The binder covers a patch of loops on an EfeO-type cupredoxin-like domain-containing protein, where nonpolar side chains lie among charged and polar ones. It is a 63-residue minibinder with three helices. All structures and effects described here are predictions from a model, untested by experiment.

Target: MKTLNRRDFGVQLGLALAAAMLLPATKARADDMDVHIDNFVFQPAELKIKVGTTVTWTNRDDIPHTVVSAGKFRSKTLDTDDKFSFTFTNAGEYKYFCSLHPHMTGMIKVE

Starting binder: MDPEEAKNMPKTKEGTERYHNQLLKDLRDELKNGGLSEKEAAETKQEMKEVRAIQKRKLKKFQ

Predicted structure:
Amino acid sequence: MKTLNRRDFGVQLGLALAAAMLLPATKARADDMDVHIDNFVFQPAELKIKVGTTVTWTNRDDIPHTVVSAGKFRSKTLDTDDKFSFTFTNAGEYKYFCSLHPHMTGMIKVE
Amino acid sequence: MDPEEAKNMPKTKEGTERYHNQLLKDLRDELKNGGLSEKEAAETKQEMKEVRAIQKRKLKKFQ
């Protein structure tokens, strides 16, 4: 059921300047982190990375999905096993969603 | 169509066809009624084009 405009989640992502993050010393990697799109969920839904990290989304569902953060990045429509990658060069919190299924949301926290 | 029903639909030709047709209908309704900016409308039209291409590819698996 779709009760929200598919664009509503994207307009809230103007907060580029999150200062020094007090995150645990999880091993945030600069090179490669993976997010899977499976069963209408981004896995993990929240990911903490260092500035310079490239994140790759892979669609594991038999149905199409997208990865969208308004003003920041937008994937093509991803068929099964398609991938989208983005390199995060600025610290901050990046909310994103699937434009085809707007209640599917995720977060990248960059420190 | 709810996401759980959509998850199970790709297992048959009819289900695949129905899911993608419903998705295209939802996108068309968004173009018509969603109050989209010019940029957002262009993005939605591009998504529809891509969904149609995906649908065509997936339906060929049942031939």

Each mutant makes one swap in the working design, the best binder so far.

Binder Leu27, in helix 2, rests against target Leu100. What does L27Q do?

Result: A predicted gain, and L27Q is carried forward. Gln27 only grazes Leu100, while binder Leu23 picks up target Pro64. A flexible polar side chain may suit this spot better than a hydrophobic one.

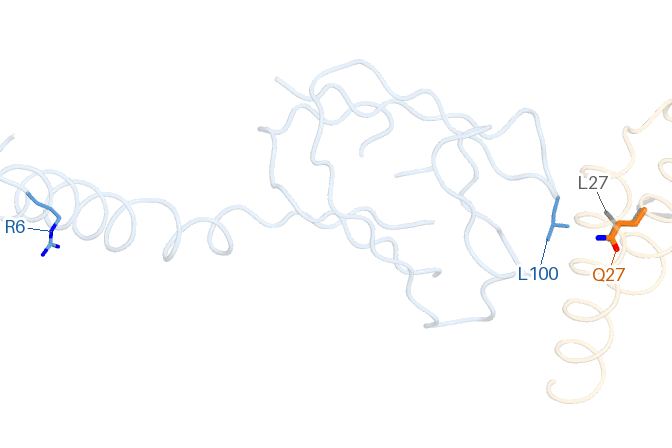
L27Q near target Arg6 and Leu100, with the old side chain gray, the new one orange and target residues blue. Only one of the repeated predictions is pictured each time, with dashes for its possible hydrogen bonds; only those that persist from model to model count as bonds in the text.

With binder Gln27 just brushing target Leu100, how does Q27W fare?

Result: The mutant is expected to be a much weaker binder, so Gln27 stays. Tryptophan lies against Leu100, but binder His20 and Leu23 both lose target Pro64. The bulky ring probably disturbs how helix 2 sits.

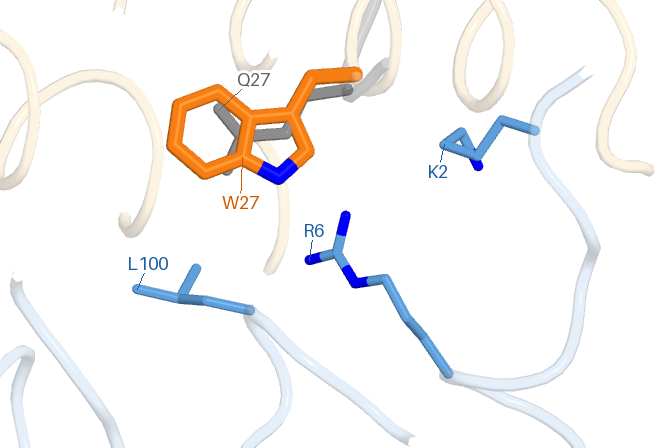
Q27W near target Lys2, Arg6 and Leu100, with the old binder overlaid on the new pose.

In helix 3, binder Glu50 touches target Thr77 and hydrogen-bonds to its backbone and side chain. What follows from E50L?

Result: A large predicted loss. The mutant cannot be placed reliably on the target, plausibly because a leucine side chain cannot supply those hydrogen bonds.

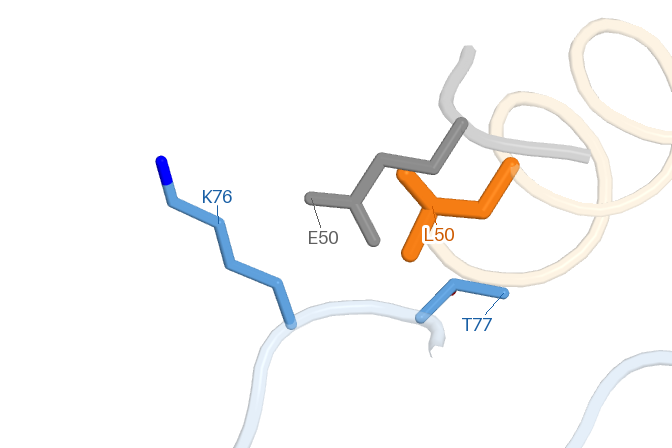
E50L beside target Lys76 and Thr77.

Binder Glu43, in helix 3, lies along target Arg74 and forms a salt bridge with it. What happens with E43Y?

Result: Predicted binding is about the same, and the swap is not kept. Tyr43 still leans on Arg74, suggesting that the salt bridge is dispensable or that the ring compensates for it.

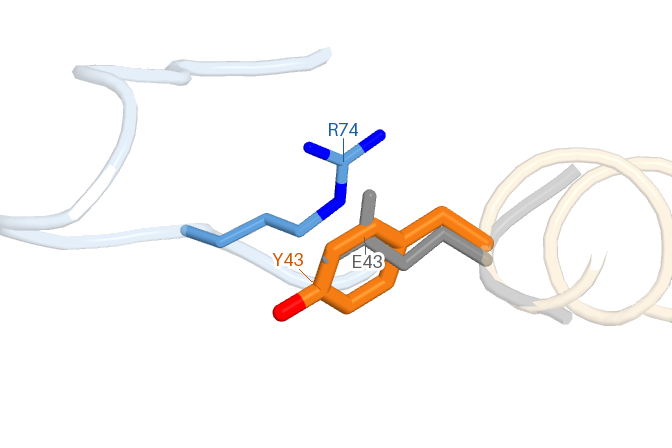
E43Y beside target Arg74.

One turn along, binder Glu47 forms a salt bridge with target Arg74 and a hydrogen bond with target Ser99. What does shortening it through E47D do?

Result: The mutant is expected to be a weaker binder. Asp47 keeps both interactions and touches target Leu100, but binder Lys58 loses its hydrogen bond to the backbone of target Asp62. Reaching the same partners with a shorter side chain may tug helix 3 out of position.

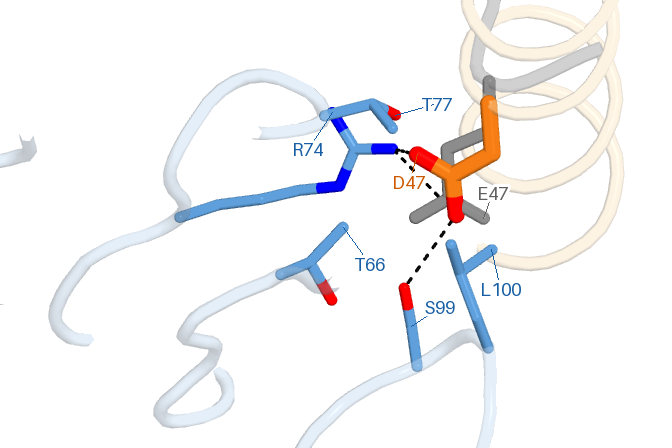
E47D among target Thr66, Arg74, Thr77, Ser99 and Leu100.

Binder Val51, in helix 3, sits against target Leu100. How does V51S compare?

Result: A predicted loss. Ser51 meets target Pro64 instead. Some contacts form elsewhere, but helix 2 loses its packing against target Ile63 and Pro64. A small hydroxyl side chain is probably a poor substitute for valine in these nonpolar surroundings.

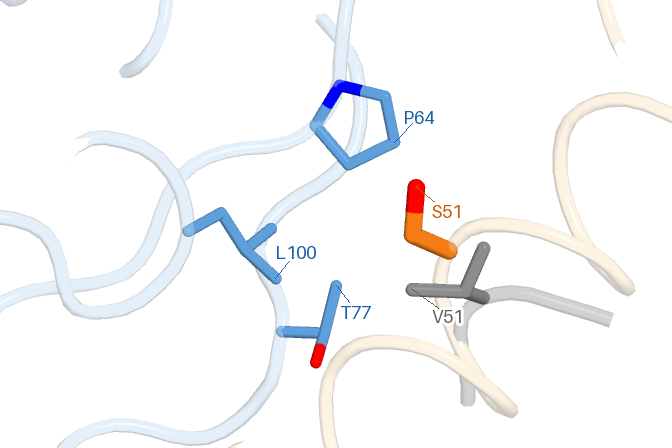
V51S near target Pro64, Thr77 and Leu100.

In helix 1, binder Lys7 makes glancing contact with target Asn39. What is the effect of K7N?

Result: Essentially no predicted change, and Lys7 stays. Asn7 has no lasting partner on the target, so the original contact seems to contribute little.

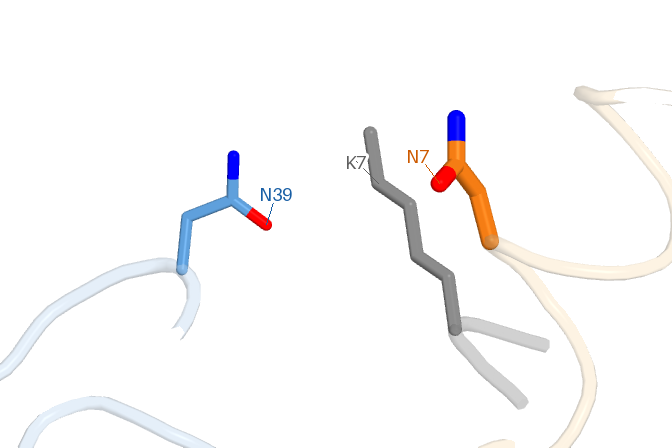
K7N near target Asn39.

Binder His20, in helix 2, lies against target Pro64. What comes of H20Y?

Result: The mutant is expected to be a stronger binder and becomes the working design. Tyr20 keeps the Pro64 contact, binder Ile54 joins it there, and binder Leu23 moves from Pro64 to target Leu100, which binder Glu47 also touches. Tyrosine rings often stack well on proline, which may explain the gain.

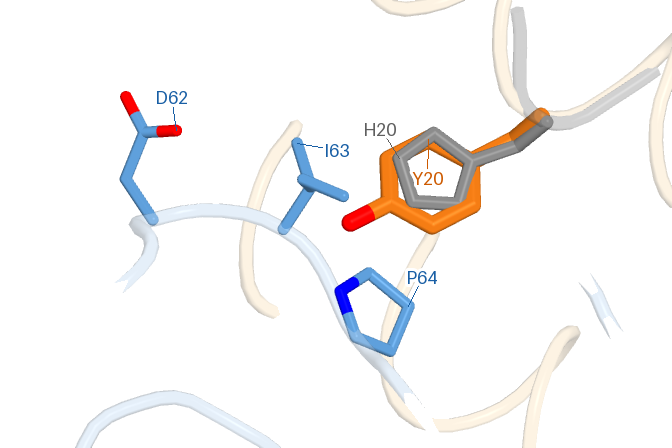
H20Y near target Asp62, Ile63 and Pro64, with the old binder overlaid on the new pose.

Next door, binder Tyr19 presses on target Ile63 and hydrogen-bonds to target His101. How does Y19A fare?

Result: This swap brings a predicted loss. Ala19 scarcely reaches Ile63, and the hydrogen bond is gone. Binder Tyr20 now touches Ile63 and bonds to the backbone of target Asp62, apparently without making up for the missing ring and hydroxyl.

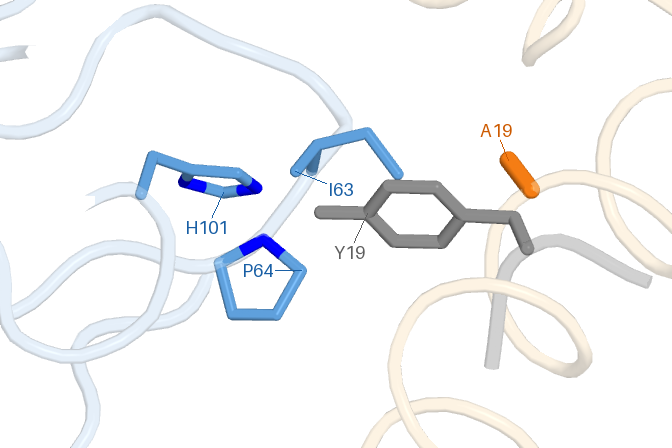
Y19A near target Ile63, Pro64 and His101.

Binder Glu47 now forms salt bridges with target Arg6 and Arg74, hydrogen-bonds to Ser99 and touches Leu100. What does E47Q do?

Result: A much weaker binder is expected. Gln47 keeps the Ser99 and Leu100 contacts but loses the salt bridges. Since glutamine is nearly the size of glutamate, the missing negative charge is the likely cause.

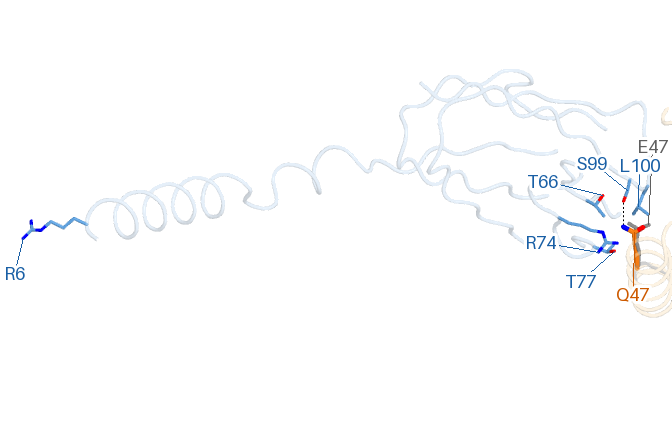
E47Q among target Arg6, Arg74, Ser99 and Leu100.

Binder Pro10, in helix 1, has no consistent target contact in the working design. What happens with P10I?

Result: A predicted gain, and the swap joins the working design. Ile10 settles against target Asp62 and Ile63, although binder Lys7, Leu23 and Ile54 give up some packing. The branched side chain probably covers surface that proline leaves open, and removing proline may also steady the helix.

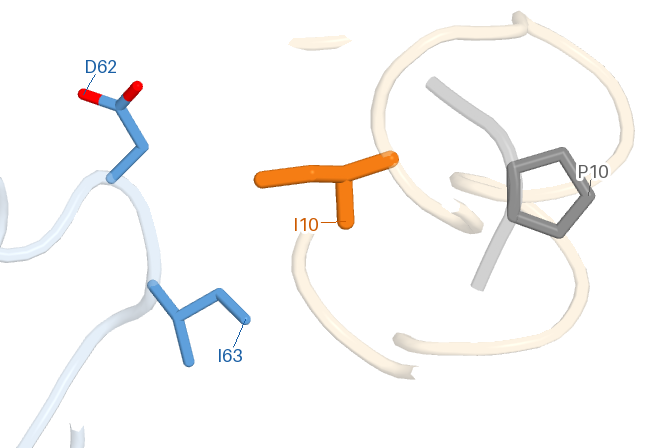
P10I beside target Asp62 and Ile63, with the old binder overlaid on the new pose.

Binder Glu30, in helix 2, lacks a regular partner on the target. How does E30L compare?

Result: Predicted binding holds level, and Glu30 remains. Leu30 finds no partner either, which may be why removing the charge matters so little.

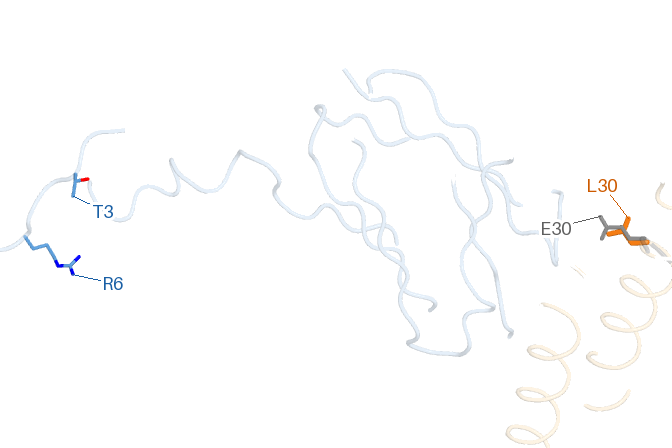
E30L with target Thr3 and Arg6.

Binder Glu50 now lies against target Lys76 and Thr77, still hydrogen-bonded to the latter's backbone and side chain. What follows from E50T?

Result: The predicted loss is large. Thr50 touches Thr77 without the hydrogen bonds, and the binder shifts on the target. Taken with E50L, this suggests that the site needs glutamate's reach and hydrogen-bond acceptors.

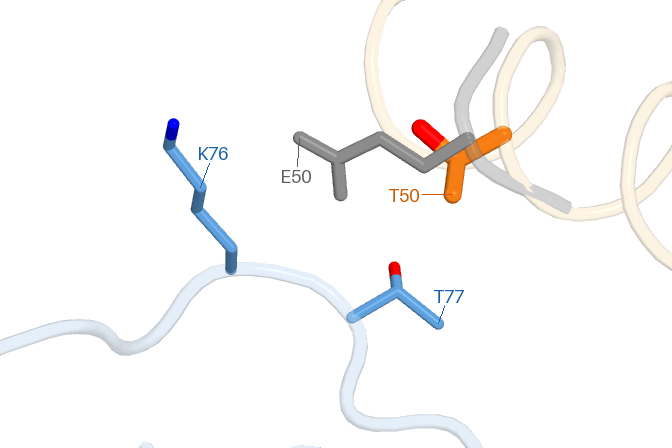
E50T beside target Lys76 and Thr77.

Binder Asp29, in helix 2, makes no sustained contact with the target. What is the effect of D29I?

Result: The mutant is expected to bind about as well, and is set aside. Ile29 likewise holds no contact, so this position appears to lie outside the interface.

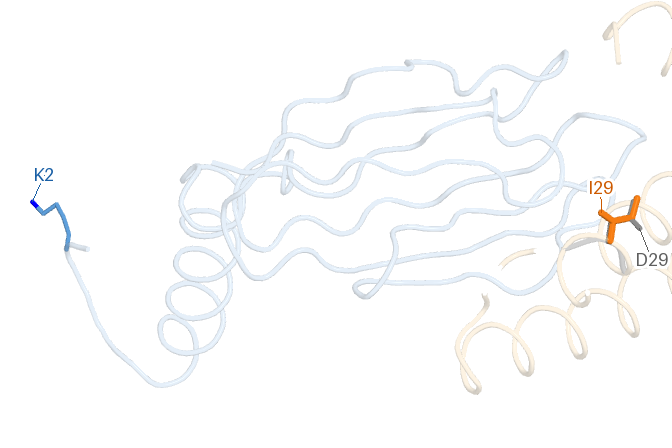
D29I with target Lys2.

Binder Val51 still rests on target Leu100. What comes of V51N?

Result: A predicted loss. Asn51 only skims target Pro64, Thr77 and Leu100. Binder Ile54 gains Pro64, but binder Glu47 loses Leu100. As with serine, a polar group seems unable to replace valine's hydrophobic contact.

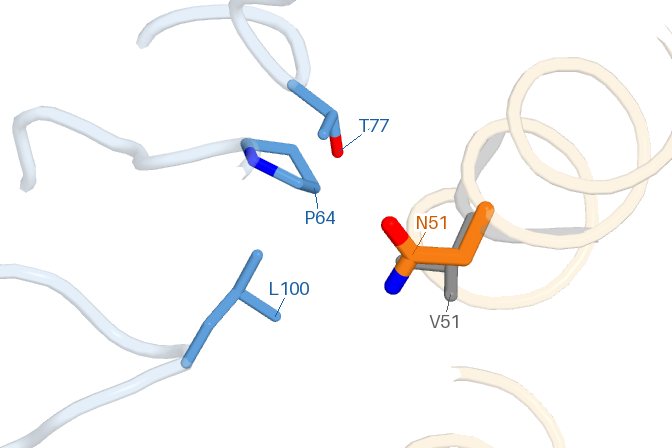
V51N near target Pro64, Thr77 and Leu100.

Binder Ile54, in helix 3, fits against target Thr77 and Asp79. What does I54Y do?

Result: The mutant is expected to be a far weaker binder. It adopts a different pose, with Tyr54 against target Pro64 and Leu100. The ring is probably too large for the space that isoleucine occupies.

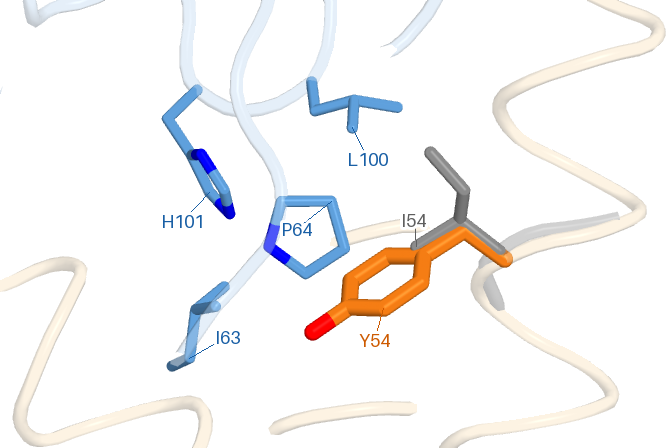
I54Y near target Ile63, Pro64, Leu100 and His101, with the old binder overlaid on the new pose.

The best design overall carries L27Q, H20Y and P10I. It shows a large predicted gain over the start, and its interface is modelled with confidence.

Final binder: MDPEEAKNMIKTKEGTERYYNQLLKDQRDELKNGGLSEKEAAETKQEMKEVRAIQKRKLKKFQ

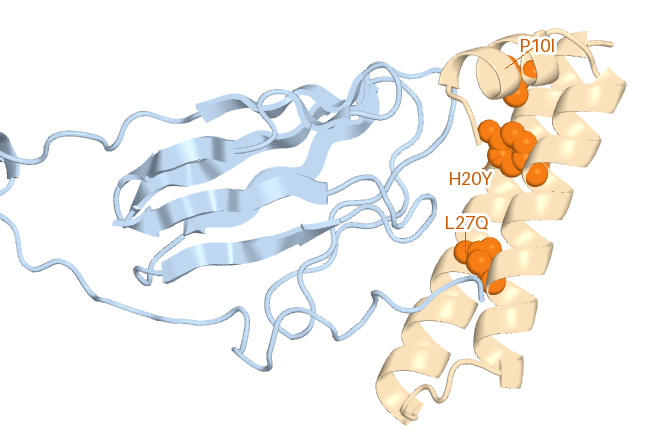
The final complex, with the target pale blue, the binder pale orange and the side chains changed by P10I, H20Y and L27Q as orange spheres.

Against this target, the predictions favor two glutamates on binder helix 3: Glu47, with its charge facing target Arg74, and Glu50, hydrogen-bonded to target Thr77. Beside them, they favor compact hydrophobic side chains, with binder Val51 on target Leu100 and binder Ile54 on target Thr77 and Asp79. The target loop from Asp62 to Pro64 is best covered by binder Ile10, Tyr19 and Tyr20, with Tyr19 also bonding to target His101. Binder Pro3 and Ala6 cover target Phe40, and binder Arg57 and Lys58 pair with target Asp79, though no swap tests these.

Binder positions 7, 29, 30 and 43 tolerate the swaps tried, and position 27 does best with glutamine. The predictions argue against shortening or neutralizing Glu47, giving up the hydrogen bonds of Glu50, trimming Tyr19, making position 51 polar, or placing a bulky ring at position 27 or 54.